Researcher: The site on ThiS, a thiamine biosynthesis protein from Micrococcales, sets hydrophobic strand residues beside acidic loops and scattered basic side chains. How does an antibody cover the greasy part while satisfying the charges?

The target is: MPSAPVRVILPGMLRDLVGGVAEIEVESPGETQTVAELLDRAFSGHRILDGKVRDERGQIRRHVKVFVNGEDATRGEGVGAPVPAGARVHIINAVSGG

The starting Fv is: VH: EVQLVQSGAEVKKPGESLKISCKGSGYDFIEYAIAWVRQMPGKGLEWMGMINALIDFTRYSPSFQGQVTISADKSITTAYLQWSSLKASDTAMYYCARRPTGPGSPLDYWGQGTLVTVSS VL: DIVMTQTPLSSPVTLGQPASISCRSSQSLVYSKDNNALSWLQQRPGQPPRLLIYKASNRASGVPDRFSGSGAGTDFTLKISRVEAEDVGVYYCMQTLRHPYTFGGGTKVEIK

The two are predicted to dock like this:
């Protein structure tokens, strides 16, 4: 029985890079995966999109936030944070002062 | 200073609708989630649900799913708790509380509470 | 759901004496190494709850040092080293590990 897919919701400014699609569905290979593994799968073949989210070391960029079911992974384990099957993951550009 | 200011006490009849508010100030509203907590008369605390207004993500306790609506208006830094049809069993004190969005975070600041009385 | 069980239900204490409150969770509250998603709240009569302790052992800002939290996993303790009159109220533990978040049933501290 396949695990429920993870829904990766993109910020509006990045949707043009994937033809205007608001979200990407990503297979969950088990009960959980890391944010890093999720993004590798979600952005496979979308190198420019990946570069807008992660730096060259694979870390989430300073102006970007990744929420796993409403929890800000960047305030915790970052790309190492667990993502359960069926999760909603929101990627946003965080603008300080705003 | 961080403040959560809730709307005033309400006296309602069964079947009426109600929307109560929680206005946050003294902090960056979108950096935190707002939770709603019920305290029935003489009873303990019950987590009803929360909203992360930055990403418009709402989560409900199963006991309250479908019973209330949680929403927010970022432009006025205000969260809401809403019933479409009140019952006498909704009589309680309702608190809003702020939660940092990181893992393991507490409810760190609380509103003063809104007493809702529903009687025929 | 994670069930939070507090003991005692009521703790009458002589002024100046210690109080100790236990909270047990039905599941481990560890969310990362050495970090537990457990908070302690104080509710004085007629007032909203107030955060005392977060992440099992960290005192919130403005909380007197007579309050301390300890424990890990499923077994947690709040201690008040010398109870003062202003400490009268109901104390709750709360877990924020797994949805839905849940509270203990409360412990009433009162002066005898």
């Amino acid at each position: 029985m396949p695990s429920a897919p993870v829904r990766v919701i993109l910020p509006g400014m990045l949707r043009d890079l994937v033809g205007g699609v608001a979200e990407i569905e990503v297979e969950s290979p088990g009960e959980t995966q890391t944010v890093a593994e999720l993004l590798d799968r979600a952005f496979s073949g979308h190198r420019i999109l990946d570069g807008k989210v992660r730096d060259e070391r694979g870390q989430i960029r300073r102006h970007v936030k990744v929420f796993v079911n409403g929890e800000d992974a960047t305030r915790g384990e970052g790309v190492g944070a667990p993502v359960p099957a069926g999760a909603r993951v929101h990627i946003i550009n965080a603008v300080s002062g705003g | 200073e961080v403040q959560l200011v809730q709307s005033g006490a309400e006296v309602k009849k069964p079947g009426e609708s109600l929307k109560i508010s929680c206005k946050g100030s003294g902090y960056d509203f979108i950096e935190y989630a707002i939770a709603w907590v019920r305290q029935m008369p003489g009873k303990g605390l019950e987590w009803m649900g929360m909203i992360n207004a930055l990403i418009d993500f709402t989560r409900y306790s199963p006991s309250f799913q479908g019973q209330v609506t949680i929403s927010a208006d970022k432009s006025i830094t205000t969260a809401y708790l809403q019933w479409s049809s009140l019952k006498a069993s909704d009589t309680a004190m309702y608190y809003c509380a702020r939660r940092p969005t990181g893992p393991g975070s507490p409810l760190d600041y609380w509103g003063q509470g809104t007493l809702v009385t529903v009687s025929s | 759901d994670i069930v939070m069980t507090q003991t005692p239900l009521s703790s009458p204490v002589t002024l100046g004496q210690p109080a100790s409150i236990s909270c047990r969770s039905s599941q481990s509250l560890v969310y990362s190494k050495d970090n537990n998603a457990l908070s302690w709240l104080q509710q004085r009569p007629g007032q909203p709850p107030r955060l005392l302790i977060y992440k099992a052992s960290n005192r919130a800002s403005g909380v007197p040092d007579r309050f301390s939290g300890s424990g890990a996993g499923t077994d947690f303790t709040l201690k008040i080293s010398r109870v003062e009159a202003e400490d009268v109220g109901v104390y709750y533990c709360m877990q924020t590990l797994r949805h839905p978040y849940t509270f203990g049933g409360g412990t009433k501290v009162e002066i005898k």

Modeller: All structures and binding changes here are predictions, not measurements. Numbering runs sequentially along each chain. At the start, heavy L54, I55 and F57 in CDR-H2 lie over the strands around target F67 and H90. Heavy R99 and light Y101 engage target E71, while heavy E31 pairs with target K65 and R75.

Researcher: Each trial is compared with the best design so far. Say whether heavy T101I, in CDR-H3, raises binding.

Modeller: It doesn't; it lowers predicted binding. Threonine's backbone hydrogen-bonds to that of target D72. Isoleucine rests against target F67 and D72 and makes a backbone hydrogen bond to R75, but the original pairing disappears, which may outweigh those gains.

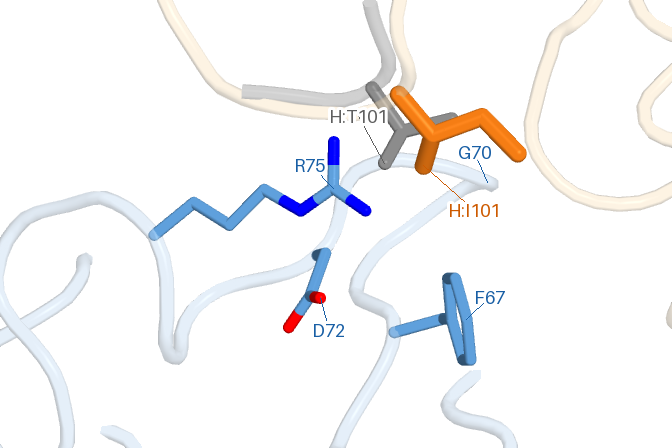
Heavy T101I, with the old side chain gray, the new one orange, and target F67, D72 and R75 blue. Only one of the repeated predictions is pictured each time, with dashes for its possible hydrogen bonds; only those that persist from model to model count as bonds in the text.

Researcher: If the design acquires heavy T101S instead, which way would binding move?

Modeller: Downward, the predictions suggest. Serine touches target R75 but also loses the backbone pairing with D72, so keeping the hydroxyl seems insufficient. Threonine stays.

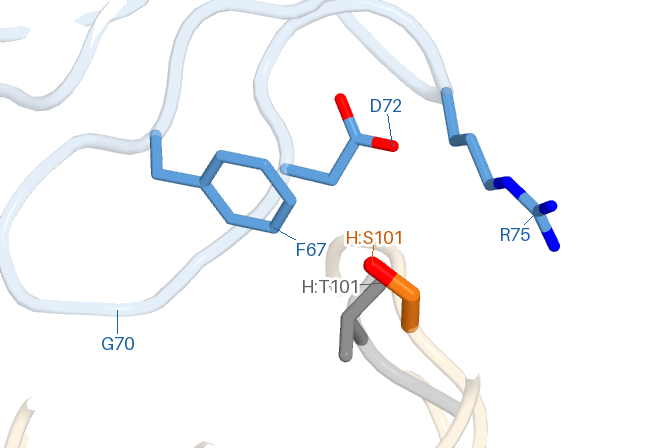
Heavy T101S beside target F67, D72 and R75.

Researcher: Is binding impaired by heavy N52R, in CDR-H2?

Modeller: Yes, predicted binding is impaired. Arginine keeps asparagine's hydrogen bond to the target G70 backbone, adding contact with F67 and a salt bridge to E71. However, light Y101 loses its bond to target E71, and heavy T101 its backbone pairing. The long side chain may unsettle its neighbours.

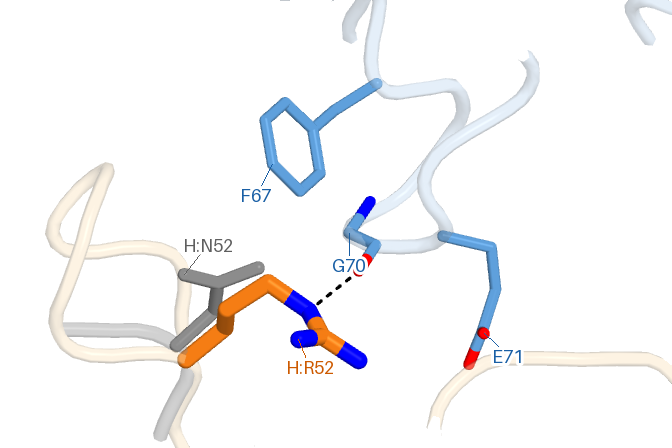
Heavy N52R with target F67, G70 and E71.

Researcher: Is heavy P103R, in CDR-H3, harmful or helpful?

Modeller: Helpful, as modelled. Proline simply rests on target G76. Arginine lies along target E71 and P82 and forms a salt bridge with E77, so its reach and positive charge probably suit this acidic patch. The substitution is carried forward.

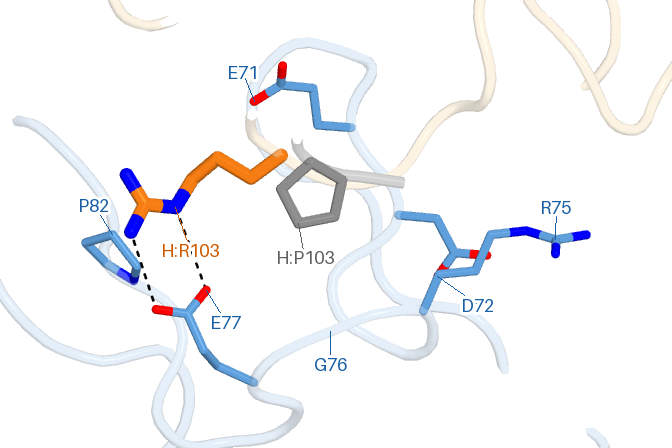
Heavy P103R among target E71, G76, E77 and P82.

Researcher: True or false: relative to that design, heavy R99K in CDR-H3 would favor binding.

Modeller: False; predicted binding is about the same. Lysine preserves the salt bridge to target E71, suggesting that either cation serves. Heavy T101 loses its backbone pairing while heavy T58 gains a backbone hydrogen bond to target R88, perhaps in compensation. Arginine stays.

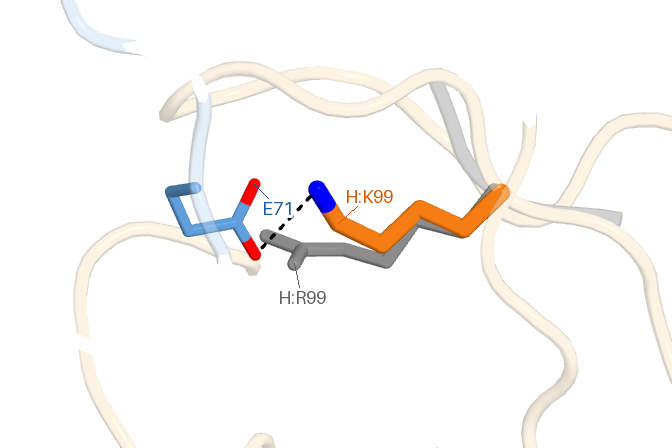
Heavy R99K beside target E71.

Researcher: Say whether heavy L54Y raises binding.

Modeller: It doesn't; computed binding is flat. Leucine touches target F67 in this design, and tyrosine extends to K65 and I92 as well. The broader contact brings no clear benefit, so leucine remains.

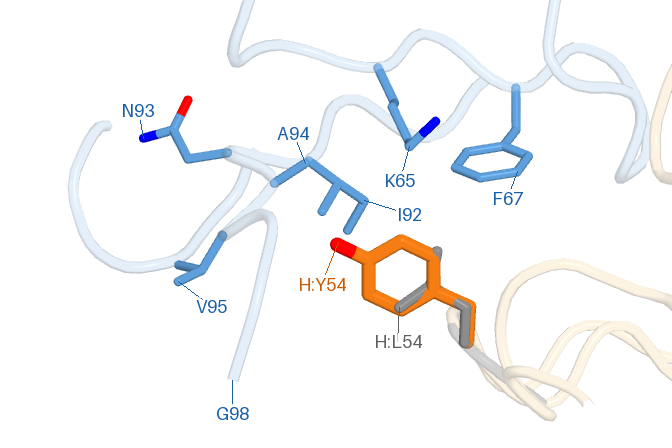
Heavy L54Y with target K65, F67 and I92.

Researcher: Suppose the best design so far acquires heavy N52M. Where would binding move?

Modeller: Probably nowhere; the prediction stays level. Methionine gives up the hydrogen bond to target G70 and leans on F67, plausibly an even trade of polar bonding for hydrophobic contact. Asparagine is retained.

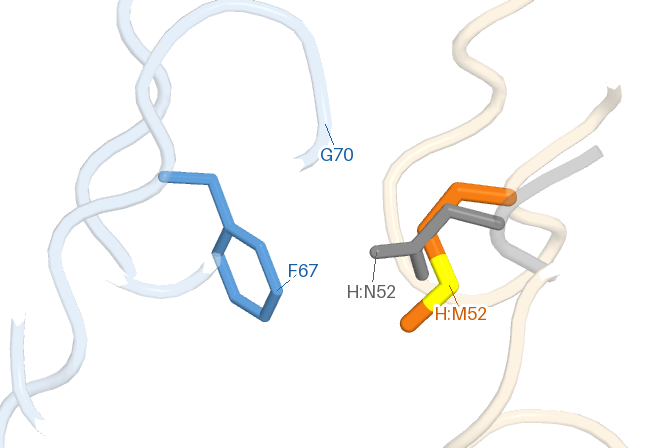
Heavy N52M beside target F67 and G70.

Researcher: Is binding impaired by heavy I55S?

Modeller: Yes, severely, in the prediction. Isoleucine nestles against target F67, H90 and I92. With serine, the antibody cannot be placed reliably, so its contacts are unknown. A small polar group would presumably cover this largely nonpolar surface poorly.

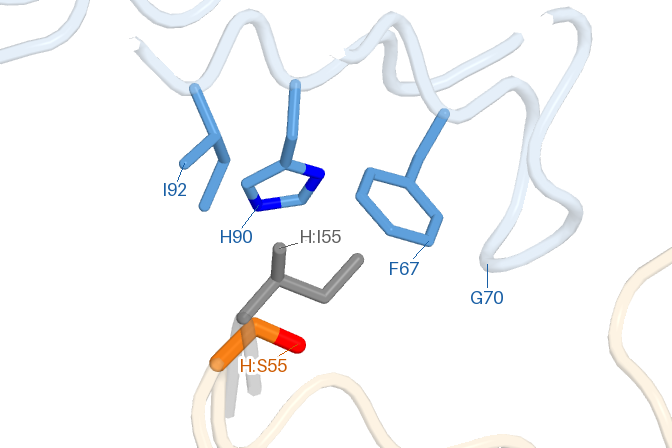
Heavy I55S, laid onto the earlier design's pose, with target F67, H90 and I92.

Researcher: Is heavy I55W harmful or helpful?

Modeller: Very harmful, as computed. Again there is no trustworthy arrangement of the complex. Tryptophan is hydrophobic but may be too bulky for isoleucine's place on the strands. Together with serine, it suggests that size and shape matter here.

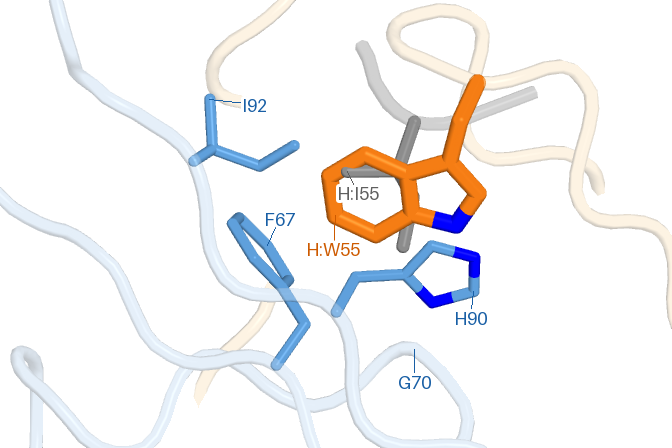
Heavy I55W with target F67, H90 and I92.

Researcher: True or false: heavy R103Y would favor binding.

Modeller: False; it is predicted to disfavor binding. Tyrosine spreads over target V68, E71, A73, A81 and P82 and hydrogen-bonds to the P82 backbone, but forfeits arginine's salt bridge to E77. That loss may be the cost, though heavy E31 also loses its bridge to target K65, and heavy R59 approaches the like-charged target R88.

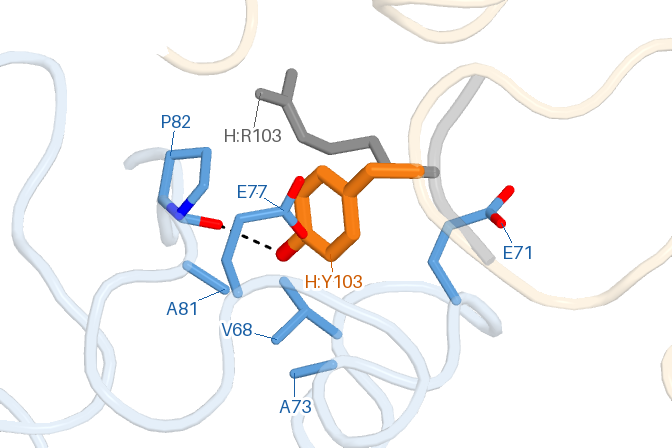
Heavy R103Y among target V68, E71, E77 and P82.

Researcher: Say whether heavy T101G raises binding.

Modeller: It doesn't; modelled binding falls. Glycine only grazes target E71, D72 and R75, and the backbone pairing with D72 is gone. Without a side chain here, the loop may be too flexible to hold that alignment.

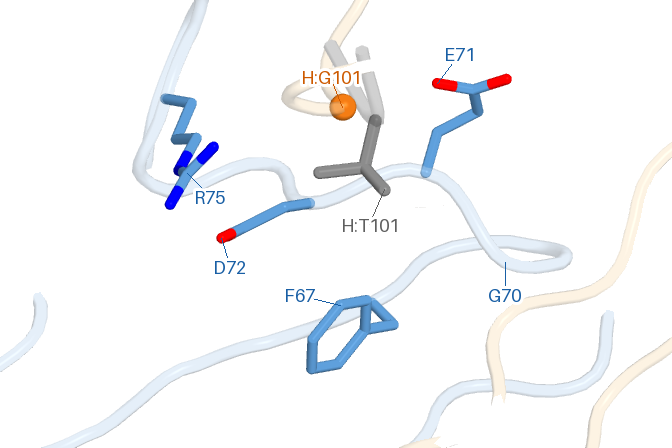
Heavy T101G beside target E71, D72 and R75.

Researcher: If heavy N52G were introduced, which direction would binding take?

Modeller: Sharply downward, by prediction. The hydrogen bond to target G70 vanishes, and glycine finds no lasting contact. Methionine loses the same bond without penalty but supplies packing, so this position seems to need a side chain that contributes one or the other.

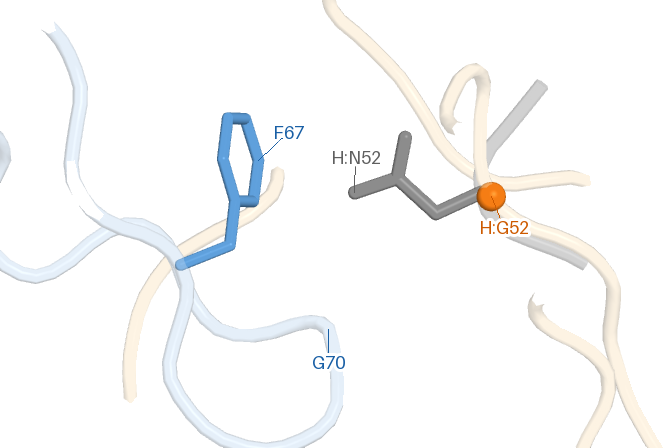
Heavy N52G with target F67 and G70.

Researcher: Is binding impaired by heavy F57T?

Modeller: Yes, it is expected to weaken. The phenyl ring covers target N69, G70, R88 and H90, whereas threonine scarcely reaches H90. The hydrogen bonds from heavy N52 and light Y101 also go, suggesting that the ring steadies the surrounding interface.

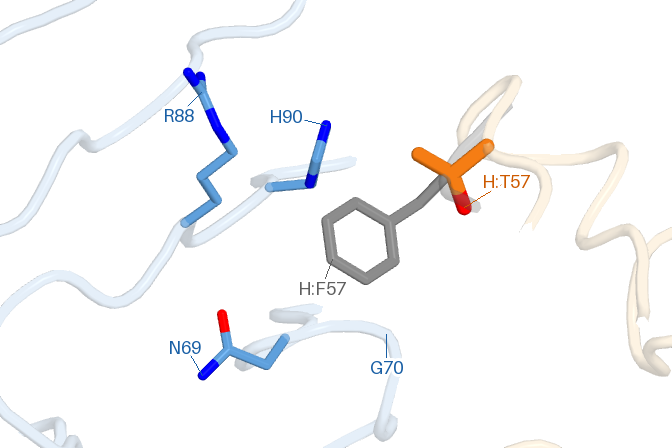
Heavy F57T with target N69, G70, R88 and H90.

Researcher: Is heavy R103K harmful or helpful?

Modeller: Harmful, according to the prediction. Lysine keeps the charge but only brushes target E71 and P82 and makes no salt bridge to E77. Arginine's longer reach and flat guanidinium group probably matter, so it stays.

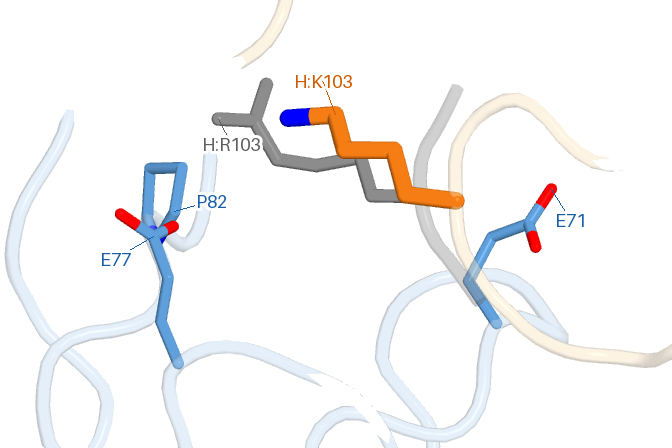
Heavy R103K beside target E71, E77 and P82.

Researcher: True or false: relative to the best design so far, heavy T101L would favor binding.

Modeller: True, as predicted. Leucine keeps the backbone pairing with target D72 and adds packing against R75, although heavy E31 loses its salt bridge to target K65. Leucine branches farther from the backbone than isoleucine, which may let it pack without disturbing the pairing. It is carried forward alongside heavy R103.

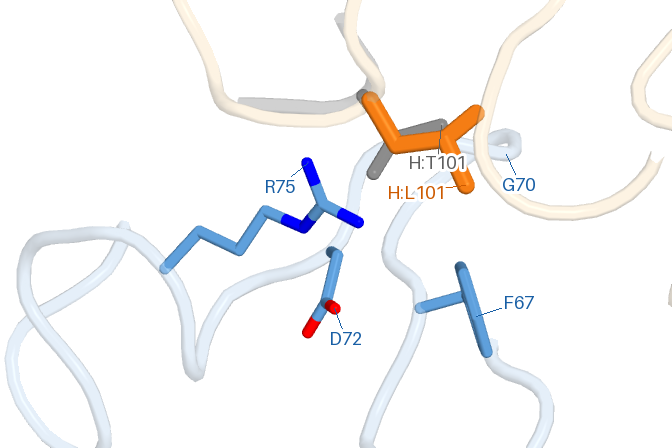
Heavy T101L with target F67, D72 and R75.

Researcher: Say whether heavy E31Y, in CDR-H1, raises binding.

Modeller: It doesn't; it lowers computed binding. Glutamate forms a salt bridge with R75 on the target's helix, while tyrosine settles on no partner. Losing the complementary charge is the likely cause.

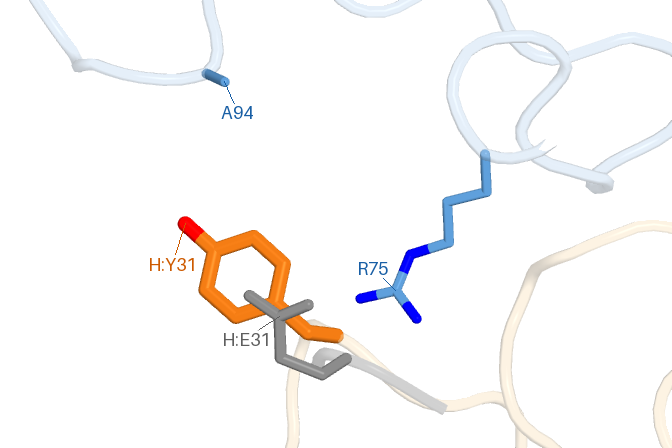
Heavy E31Y with target R75 and A94.

Researcher: Suppose heavy F57T is made with heavy L101 now in place. Which way would binding move?

Modeller: Steeply downward, in the model. Threonine again trades the ring's broad coverage for a glancing touch on target H90. Heavy N52 loses its bond to target G70, heavy R59 leaves target N69, and heavy E31 regains target K65 but nears the like-charged D72. The contacts don't clearly explain why the penalty is larger this time.

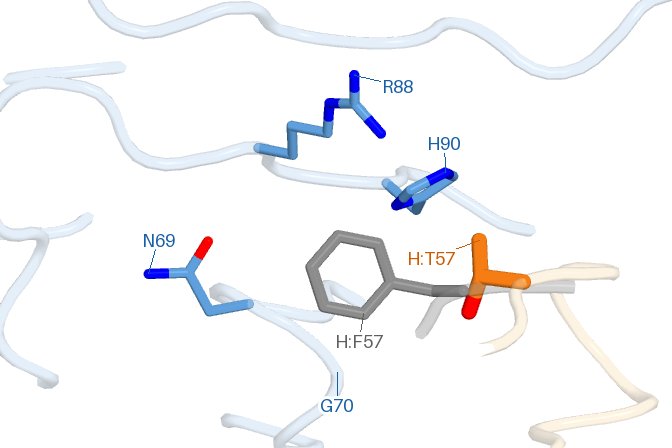
Heavy F57T beside target N69, G70, R88 and H90.

Researcher: On that same leucine-bearing design, is binding impaired by heavy R103Y?

Modeller: Yes, predicted binding drops again. Tyrosine makes its earlier contacts and also touches target D72, yet still lacks the salt bridge to E77. Wider packing apparently cannot replace that pairing.

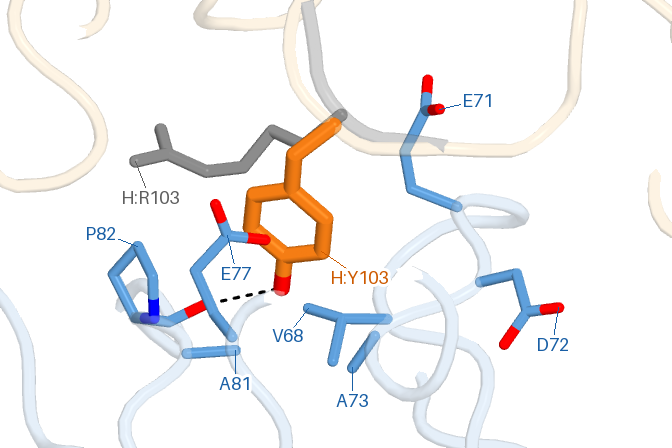
Heavy R103Y among target E71, D72, E77 and P82.

Researcher: Which design comes out best overall?

Modeller: The one carrying heavy P103R and T101L. It is predicted to bind far better than the start, with a confidently modelled interface.

Its sequence is: VH: EVQLVQSGAEVKKPGESLKISCKGSGYDFIEYAIAWVRQMPGKGLEWMGMINALIDFTRYSPSFQGQVTISADKSITTAYLQWSSLKASDTAMYYCARRPLGRGSPLDYWGQGTLVTVSS VL: DIVMTQTPLSSPVTLGQPASISCRSSQSLVYSKDNNALSWLQQRPGQPPRLLIYKASNRASGVPDRFSGSGAGTDFTLKISRVEAEDVGVYYCMQTLRHPYTFGGGTKVEIK

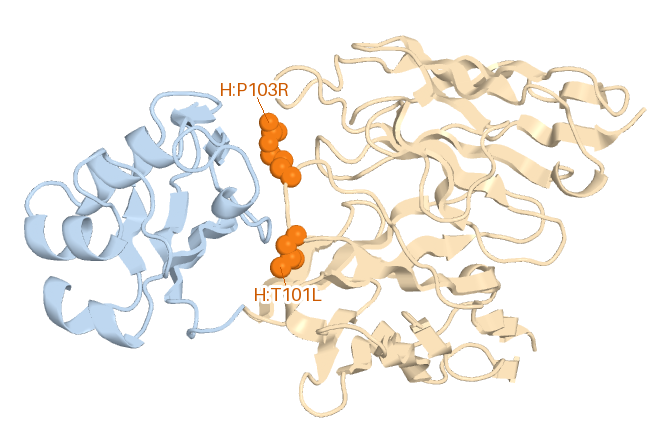
The whole final complex, with the target pale blue, the binder pale orange, and heavy L101 and R103 as orange spheres.

Researcher: What does this target want from a binder?

Modeller: The predictions favor well-fitted hydrophobic side chains from CDR-H2 over target F67, H90 and I92, especially isoleucine at heavy 55 and phenylalanine at heavy 57. Heavy 54 accepts leucine or tyrosine, and heavy 52 asparagine or methionine.

Beside that patch, they favor matched charges: arginine at heavy 103 for target E77, arginine or lysine at heavy 99 for target E71, and glutamate at heavy 31 for target R75. Leucine does best among the residues tried at heavy 101, adding packing while keeping the backbone bond to target D72. Light Y101 hydrogen-bonds to target E71, though no trial varies it.

They disfavor serine or tryptophan at heavy 55, shrinking heavy 57 to threonine, glycine or arginine at heavy 52, and substitutions at heavy 101 that break its backbone pairing. Extra contact is a poor reason to give up the salt bridge at heavy 103, and positive charge alone does not secure it.